# Editing a nanobody against phenol hydroxylase

The target, a phenol hydroxylase from Actinomycetes (possibly one domain of it): MAIKSLGEYNFPSRSAAENYGDDQLVSVWFQDTLWFAAPVMFRAPRAMTWAEFKDQLFVPFAEEDPDYDPAAGRTWTLHGKPFEPQDGQSLADLGVRHKDVIGTRVAA

The starting nanobody: EVQLVESGGGLVQPGRSLTLSCAASGFTVSDWVMGWYRQAPGKQRELVAAILLEETLYADSVKGRFTISRDNAKNSIYLQMNSLRPEDTALYYCAADDYETGDPYWGQGTQVTVSS

Here is the predicted structure of the unmutated complex.
């Protein structure tokens, strides 16, 4: 279709940060399974604490796997590097940016 | 239009090496999860290796022998396959997923046959 609104206008990406206001997209990549699914994408407020993220988004999704063990400890990565998120830190405090991927494995 | 074009397959002797290439168009490989899958006759397609951002994953059966890499300038991914075994014989597929739509894109595959 010819541009019908403005000659220099570009349509923003569907997942561009400006489409989410005070929220962001953040994905979790389950790294200890061999059948690869794409990372799971969540929409979460930047101000959401790690505890809230785990309780409201991560755990409800993870519990759909019958082998999920809520008592098992987990390790986490951000930007490919291990990190130790604390329950009271917000996603913003942790440096989690729009469309970042958090890796996760059950702790050894 | 998203396209994935694999190359580099062939017939090799056990213990030898091959490098598979996947040239992507229609998207930027660094923005998506990219992977190599393989399917032997009569078997289910299985993950071999995946790369996303600065992280890689490998199937246990190939860990230490295969290396996935990404070249953003050529918009391509590679699979370096060392110490090949007859069990690695399969049709190898490049796959790409933006993980918003839930449907991956697949190449047509390149055959790797490891045989004396």
């Amino acid at each position: 279709m010819a541009i019908k609104s403005l000659g220099e206008y570009n349509f923003p990406s569907r997942s561009a940060a400006e489409n989410y206001g005070d929220d962001q997209l953040v994905s979790v990549w389950f790294q200890d399974t061999l059948w690869f699914a794409a990372p799971v994408m969540f929409r979460a407020p930047r101000a959401m604490t790690w505890a809230e993220f785990k309780d409201q988004l991560f755990v409800p999704f993870a519990e759909e796997d019958p082998d999920y063990d809520p008592a098992a400890g987990r390790t986490w990565t951000l930007h490919g590097k291990p990190f130790e998120p604390q329950d009271g830190q917000s996603l913003a405090d942790l440096g989690v940016r729009h469309k970042d991927v958090i890796g996760t494995r059950v702790a050894a | 239009e998203v396209q994935l074009v694999e190359s580099g397959g062939g017939l090799v002797q056990p213990g030898r090496s091959l490098t598979l290439s996947c040239a992507a168009s229609g998207f930027t490989v660094s923005d998506w999860v990219m992977g190599w899958y393989r399917q032997a006759p009569g078997k289910q397609r299985e993950l071999v290796a995946a790369i996303l951002l600065e992280e890689t994953l490998y199937a246990d059966s190939v860990k230490g022998r295969f290396t996935i890499s990404r070249d953003n300038a050529k918009n391509s991914i590679y699979l370096q396959m060392n110490s090949l075994r007859p069990e690695d014989t399969a049709l190898y597929y490049c796959a790409a997923d933006d993980y918003e739509t839930g449907d991956p894109y697949w190449g047509q595959g390149t055959q790797v046959t490891v045989s004396s």

The site spans strands carrying target W29, M41 and V101, and loops carrying target Q31, L34, F36 and P39. The nanobody meets this largely hydrophobic patch mainly through its CDR2 and CDR3 loops, with help from CDR1 and the framework. Residues are numbered sequentially along each chain, not by an antibody scheme, and every edit is to the binder.

All structures and binding outcomes here are computed, with no experimental measurements behind them.

## 1. What do L52->M and L57->I do?

These CDR2 edits are predicted to diminish binding sharply. Binder L52 rests against target W29, P39 and V101, and binder L57 against target W29 and Q31. Both replacements stay hydrophobic, so shape may matter, but the variant has no reliable modelled pose to inspect.

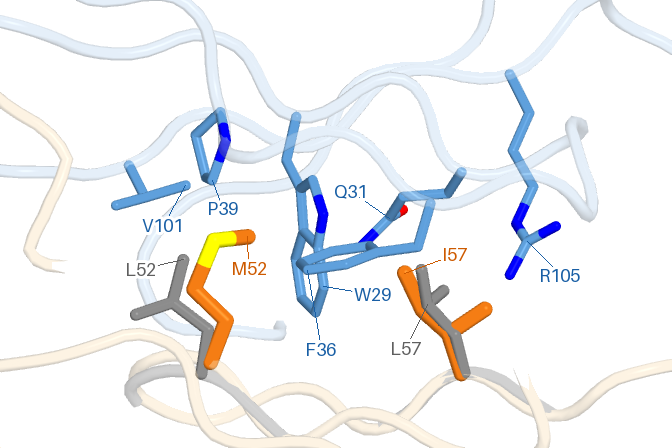
L52->M and L57->I overlaid on the earlier pose, with old side chains gray, new ones orange, and target residues including W29, Q31 and V101 blue. In every panel, a dashed line is a polar contact in that particular model; the description keeps to bonds found in a majority of the models.

## 2. How do E54->D and Y99->I fare?

The variant is a poorer predicted binder. In CDR2, E54 only grazes target H79, while Y99 in CDR3 lies against target P39, M41 and V101. Losing the broad ring seems the likelier cause, though the new contacts are uncertain.

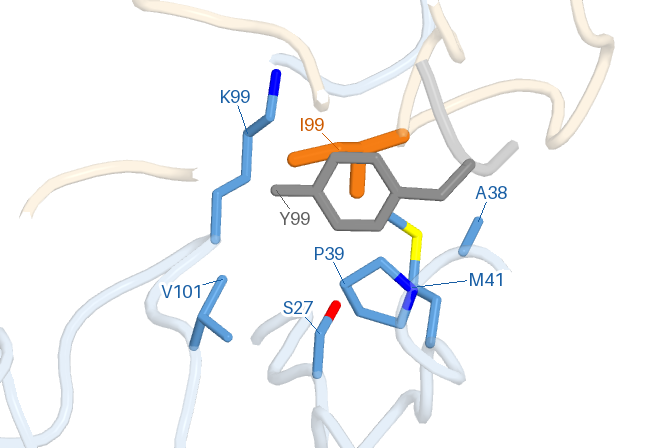
Y99->I overlaid on the earlier pose, near target P39, M41 and V101.

## 3. What about L52->R with Y99->S?

This design is far less likely to bind, by the model, and has no dependable pose. Both original residues cover target P39 and V101. A charged arginine and a small polar serine are plausibly poor partners for those nonpolar side chains.

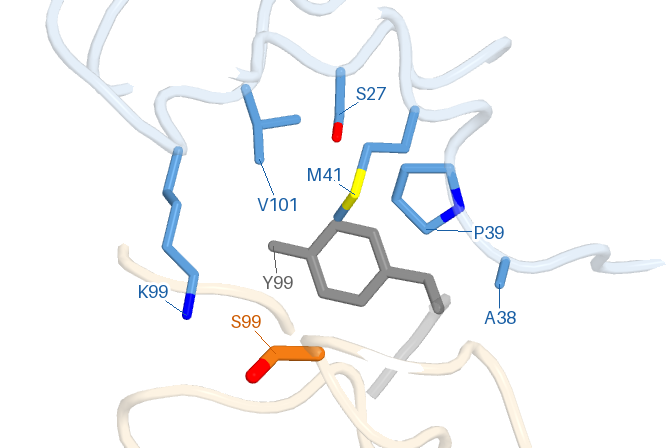
Y99->S overlaid on the earlier pose, beside target P39, M41 and V101.

## 4. What happens with L53->P and L57->F?

The nanobody is predicted to bind much more weakly. These CDR2 leucines touch target V101 and the target's W29 and Q31, respectively. Proline could distort the loop, or phenylalanine could crowd its neighbours, but the variant's placement is too uncertain to tell.

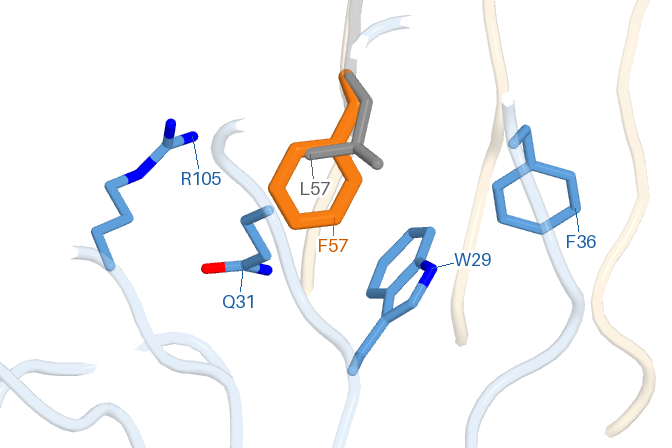
L57->F overlaid on the earlier pose, near target W29, Q31 and R105.

## 5. Do W32->Y and L52->F change anything?

Together they are predicted to be very harmful, and no trustworthy pose emerges. W32 in CDR1 has no consistent target contact, although it may support its own loop. Binder L52 sits among target W29, P39 and V101, where a rigid ring may be hard to fit with CDR2 as it stands.

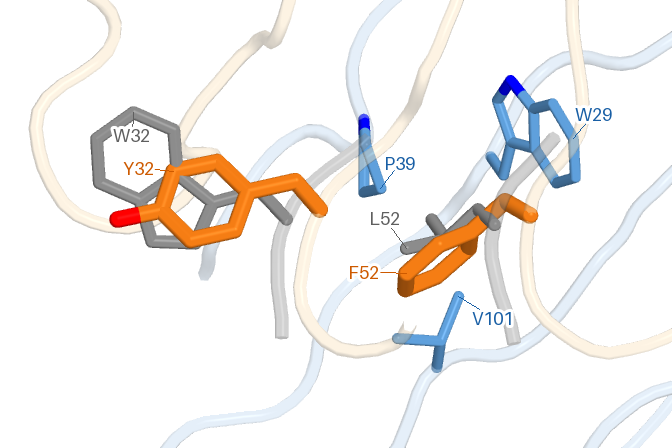
L52->F and W32->Y, with target W29, P39 and V101.

## 6. And L52->F with L57->N?

This pair is predicted to diminish binding, though less severely. Both leucines lean on target W29, and one becomes bulkier while the other turns polar. The loop may not seat the pair in this setting, but there are no reliable new contacts to confirm that.

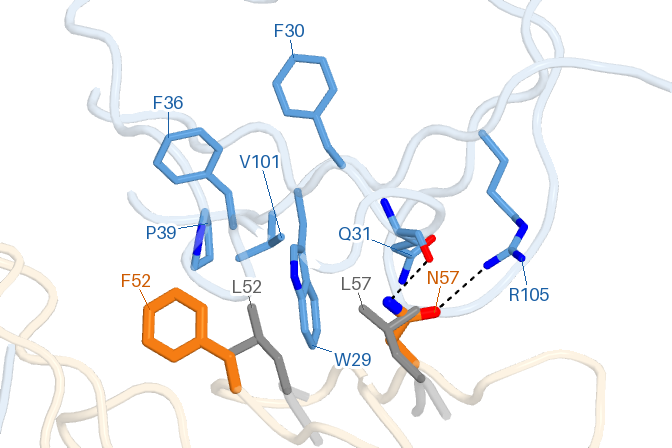
L57->N and L52->F among target W29, Q31, P39, V101 and R105.

## 7. What comes of A50->F and D97->A?

The result is a much poorer predicted binder with no clear pose. A50 in CDR2 already touches target W29 with just a methyl group, suggesting little room for a ring. In CDR3, D97 meets target A38, and trimming it may also contribute.

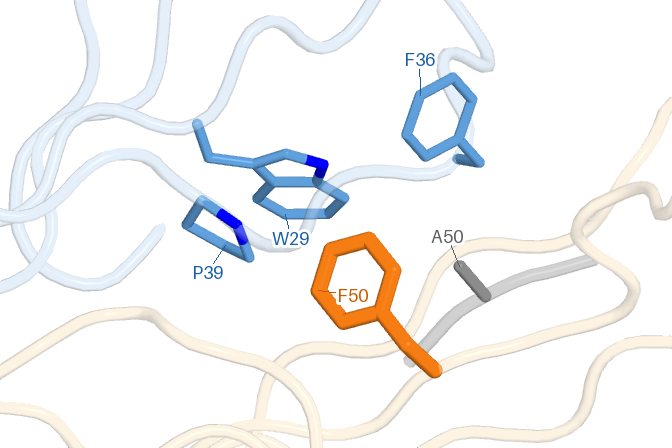
A50->F beside target W29, F36 and P39.

## 8. What if A50->F comes with Y99->F?

Binding is again far less likely, by the model, and the pose is unresolved. Y99->F removes only a hydroxyl from the ring facing target P39, M41 and V101. Suspicion therefore falls on crowding between binder F50 and target W29, though neither round tests that edit alone.

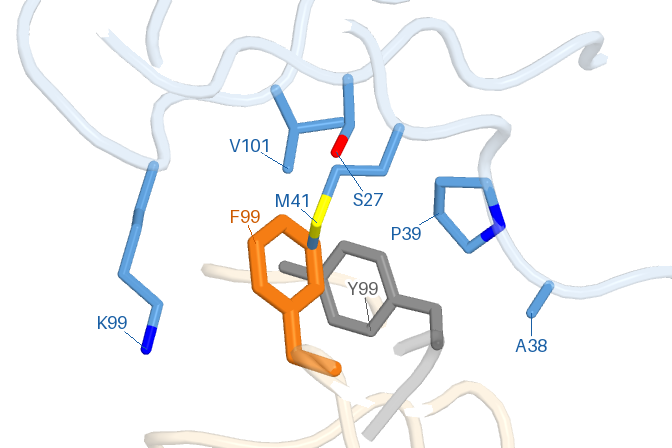
Y99->F overlaid on the earlier pose, near target P39, M41 and V101.

## 9. How do L52->F and L53->G fare?

They are predicted to boost binding, and this variant replaces the start as the best design so far. Binder F52 keeps the leucine's contacts with target W29, P39 and V101 and adds target S27. Binder G53 now only brushes target V101.

The pose shifts. Binder D31 forms a salt bridge with target K99, and binder E54 settles against target H79 and pairs with target R97. Binder E55, D97 and E100 lose their packing against target G80, A38 and M41, respectively. Since L52->F fares poorly in rounds 5 and 6, a small, flexible glycine next door may be what lets the ring fit.

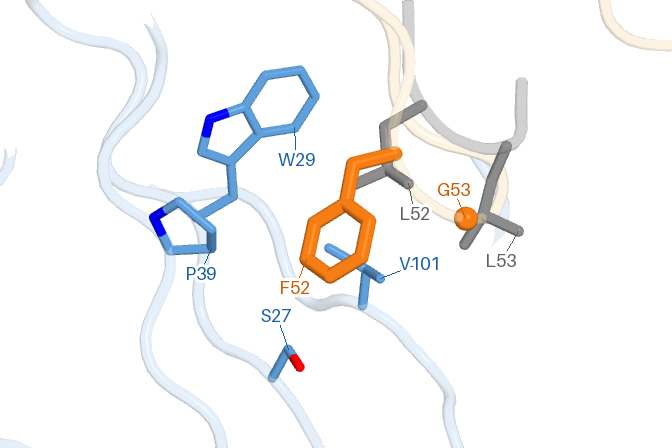
L52->F and L53->G, with target S27, W29, P39 and V101.

## 10. What do E55->N and L57->Y do?

The variant is predicted to bind far more weakly than the best design so far and cannot be placed reliably. In CDR2, E55 lies along target W29 and V101 and hydrogen-bonds to target T77 and the backbone of target H79 and G80. A shorter, neutral asparagine may not sustain that network, while tyrosine may crowd target W29, where binder L57 rests.

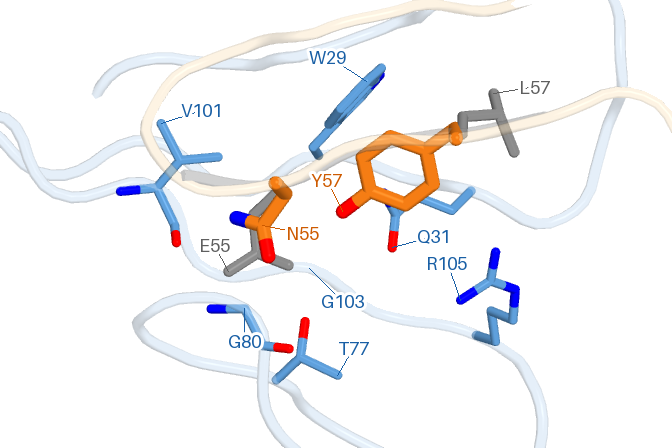
E55->N and L57->Y overlaid on the earlier pose, near target W29, Q31, T77 and G80.

## 11. What about E54->D with G102->R?

These edits are predicted to be harmless, but bring no clear gain and are not kept. Binder D54 still meets target H79 but loses the salt bridge to target R97, suggesting that bridge is dispensable. Position 102 in CDR3 makes no lasting contact as either residue.

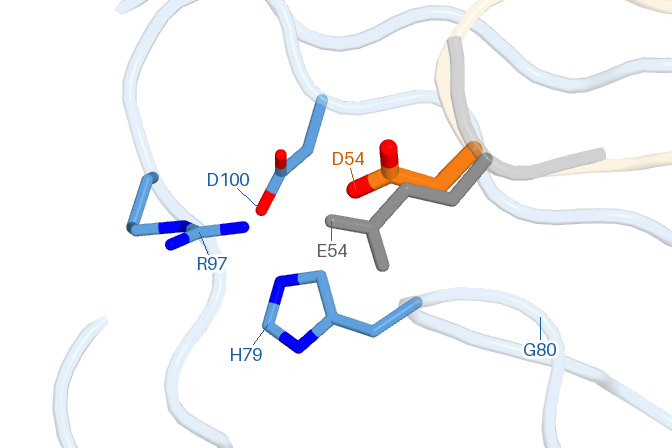
E54->D beside target H79, G80 and R97.

## 12. Do Y58->L and D97->E change anything?

Predicted binding stays about level, and neither edit is carried forward. Position 58 in CDR2 only skims target L34 before and after. Binder position 97 trades packing on target F36 for a light touch on target A37, so an acid there may contribute little.

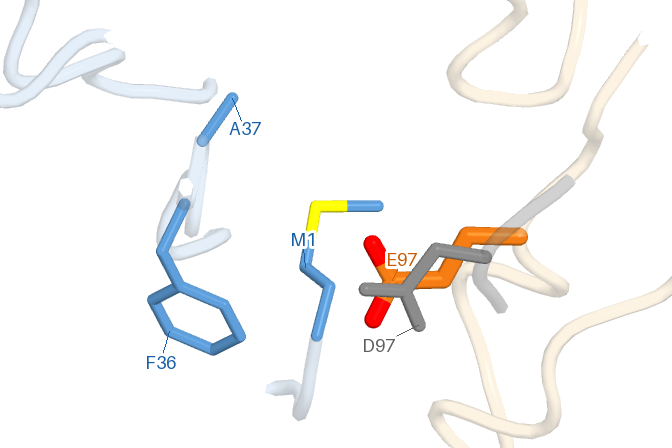
D97->E near target F36 and A37.

## 13. What happens with E55->L and Y99->K?

They are predicted to be very harmful, leaving no credible pose. Leucine cannot make the hydrogen bonds from binder E55 to target T77, H79 and G80. Lysine also puts a charge where binder Y99 covers target P39 and M41, so either edit could be responsible.

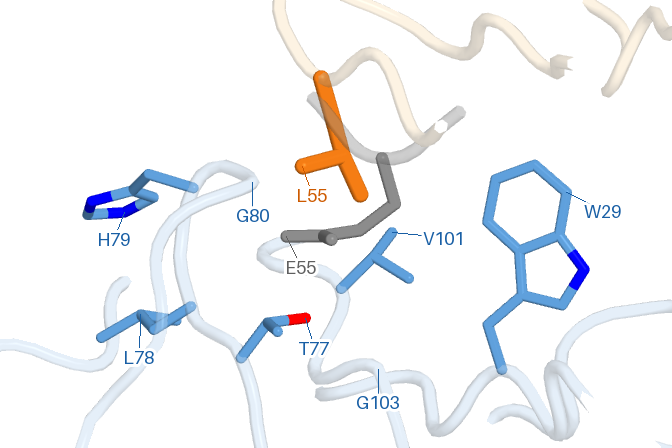
E55->L among target W29, T77, H79 and G80.

## 14. How do L57->I and D97->N fare?

This is a far poorer predicted binder. Binder I57 keeps the contact with target W29 and adds target Q31, but neighbouring binder T56 loses its backbone hydrogen bond to that glutamine. Isoleucine branches close to the backbone and may disturb it. Binder N97 also loses the aspartate's contact with target F36, which could add to the cost.

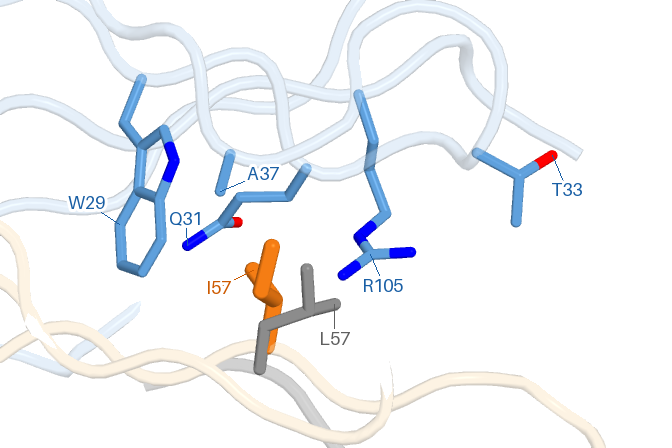
L57->I near target W29, Q31 and R105.

## 15. What comes of E55->I and E100->Y?

The design is much less likely to bind, by the model, and its pose is uncertain. E100 in CDR3 only grazes target N10 and F11, whereas isoleucine removes the carboxylate that binder E55 offers to target T77, H79 and G80. That loss seems the likelier cause, in line with rounds 10 and 13.

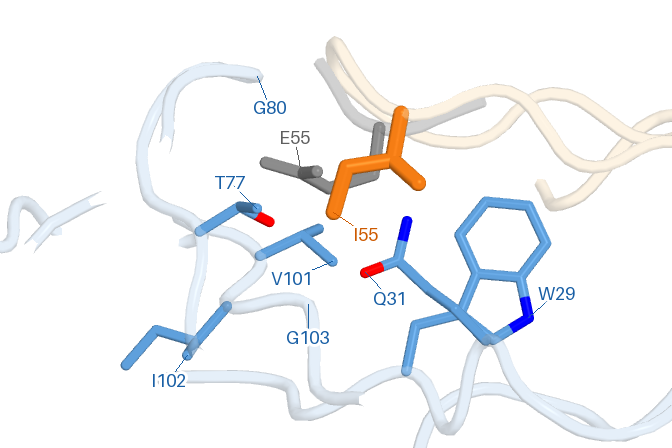
E55->I beside target W29, T77, G80 and V101.

## 16. What about L57->N with D97->L?

The nanobody is predicted to bind more tightly, and both edits join F52 and G53 in the best design so far. Where binder L57 touches only target W29, N57 also reaches target Q31 and L34, hydrogen-bonding to the target's Q31 backbone and R105. Binder L97 keeps target F36 and adds target A37, although binder Y37 loses a hydrogen bond to the target's F36 backbone.

An amide seems suited to the polar rim and a leucine to the nonpolar loop, but their shares cannot be separated. The contrast with round 6, which also combines F52 and N57, suggests that the surrounding sequence matters.

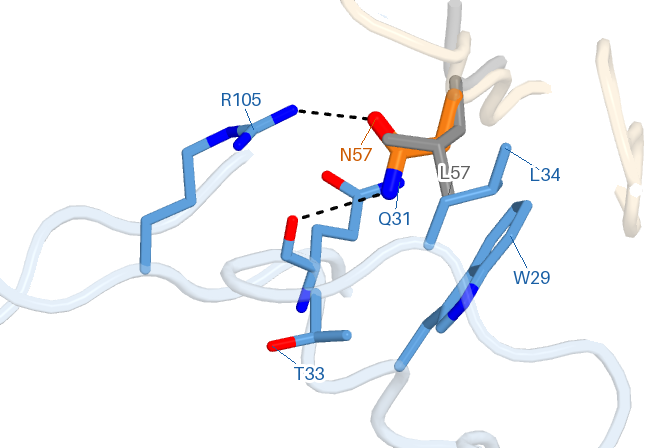
L57->N among target W29, Q31, L34 and R105.

## 17. What do N57->L and T101->R do?

They are predicted to diminish binding. The restored leucine touches target W29 and Q31 but gives up target L34 and the asparagine's hydrogen bonds. The pose shifts too: binder V33 moves from target F36 to W29, binder Y37 gains target W35, and binder L47 leaves target W35 and F36. Position 101 in CDR3 has no persistent contact either way, which points tentatively to the loss of N57.

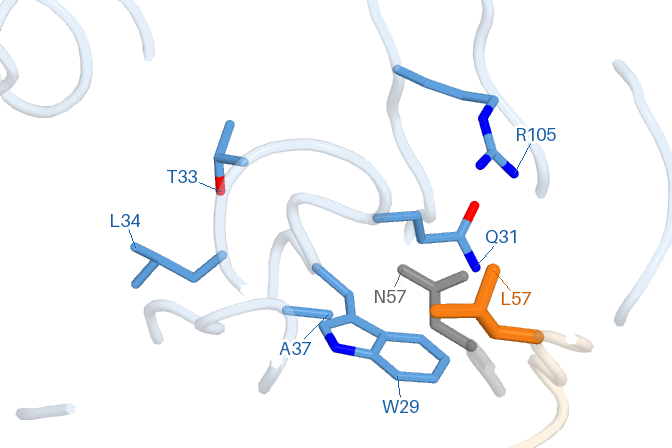
N57->L near target W29, Q31, L34 and R105.

## 18. What happens with M34->E and L97->F?

The variant is a much poorer predicted binder, without a dependable pose. M34 in CDR1 scarcely reaches target F36 and usually points into a nanobody's core, where a charge could upset the fold. Phenylalanine may also be too bulky where binder L97 meets target F36 and A37.

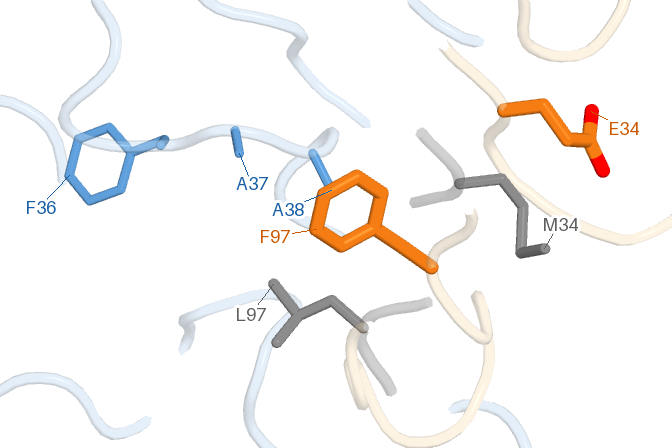
L97->F and M34->E, with target F36, A37 and A38.

## 19. How do F52->L and N57->D fare?

This nanobody is predicted to bind far more weakly. Binder L52 retains target W29, P39 and V101 but loses target S27. Binder D57 forms a salt bridge with target R105, yet loses target L34 and the hydrogen bond to the target's Q31 backbone, perhaps because aspartate lacks asparagine's donor group. Binder L47 and L97 also part from target W35 and A37, respectively. The new charge pair apparently cannot offset these losses.

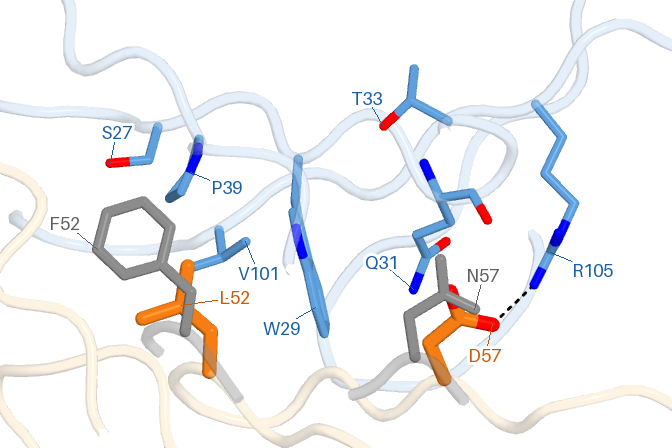
N57->D and F52->L among target S27, W29, Q31 and R105.

## What does this target want from a binder?

The best design overall comes from round 16 and carries L52->F, L53->G, L57->N and D97->L. It is a far better predicted binder than the start, though its modelled interface is only moderately certain.

Its sequence: EVQLVESGGGLVQPGRSLTLSCAASGFTVSDWVMGWYRQAPGKQRELVAAIFGEETNYADSVKGRFTISRDNAKNSIYLQMNSLRPEDTALYYCAALDYETGDPYWGQGTQVTVSS

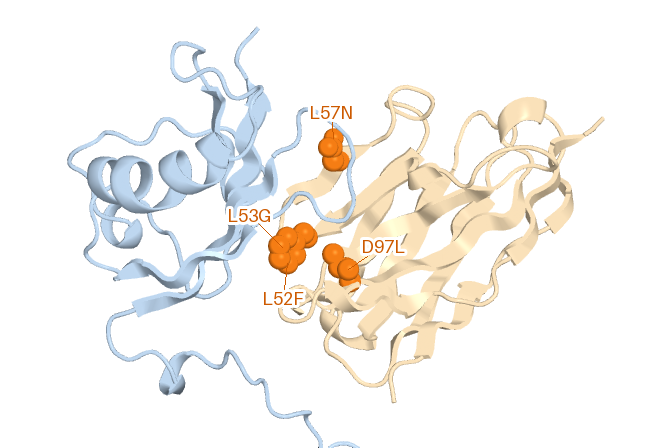
The whole final complex, with the target pale blue, the binder pale orange and side chains that differ from the start as orange spheres.

Every round changes two residues, so preferences at single positions are inferences. The predictions favor a CDR2 fitted around target W29: a small A50, an aromatic F52 paired with a flexible G53, and polar anchors at E55 and N57. The glutamate holds target T77 and the nearby backbone, while the asparagine links target Q31 and R105.

Elsewhere they favor hydrophobic cover, with binder V33, Y37, L47 and L97 around target F36, and the ring of binder Y99 over target P39 and M41. Binder positions 54, 58 and 102 appear to tolerate the edits tried.

The predictions argue against bulk at binder position 50, replacing E55, swapping N57 for an acid or a hydrophobic residue, and putting charge at binder positions 34, 52 or 99.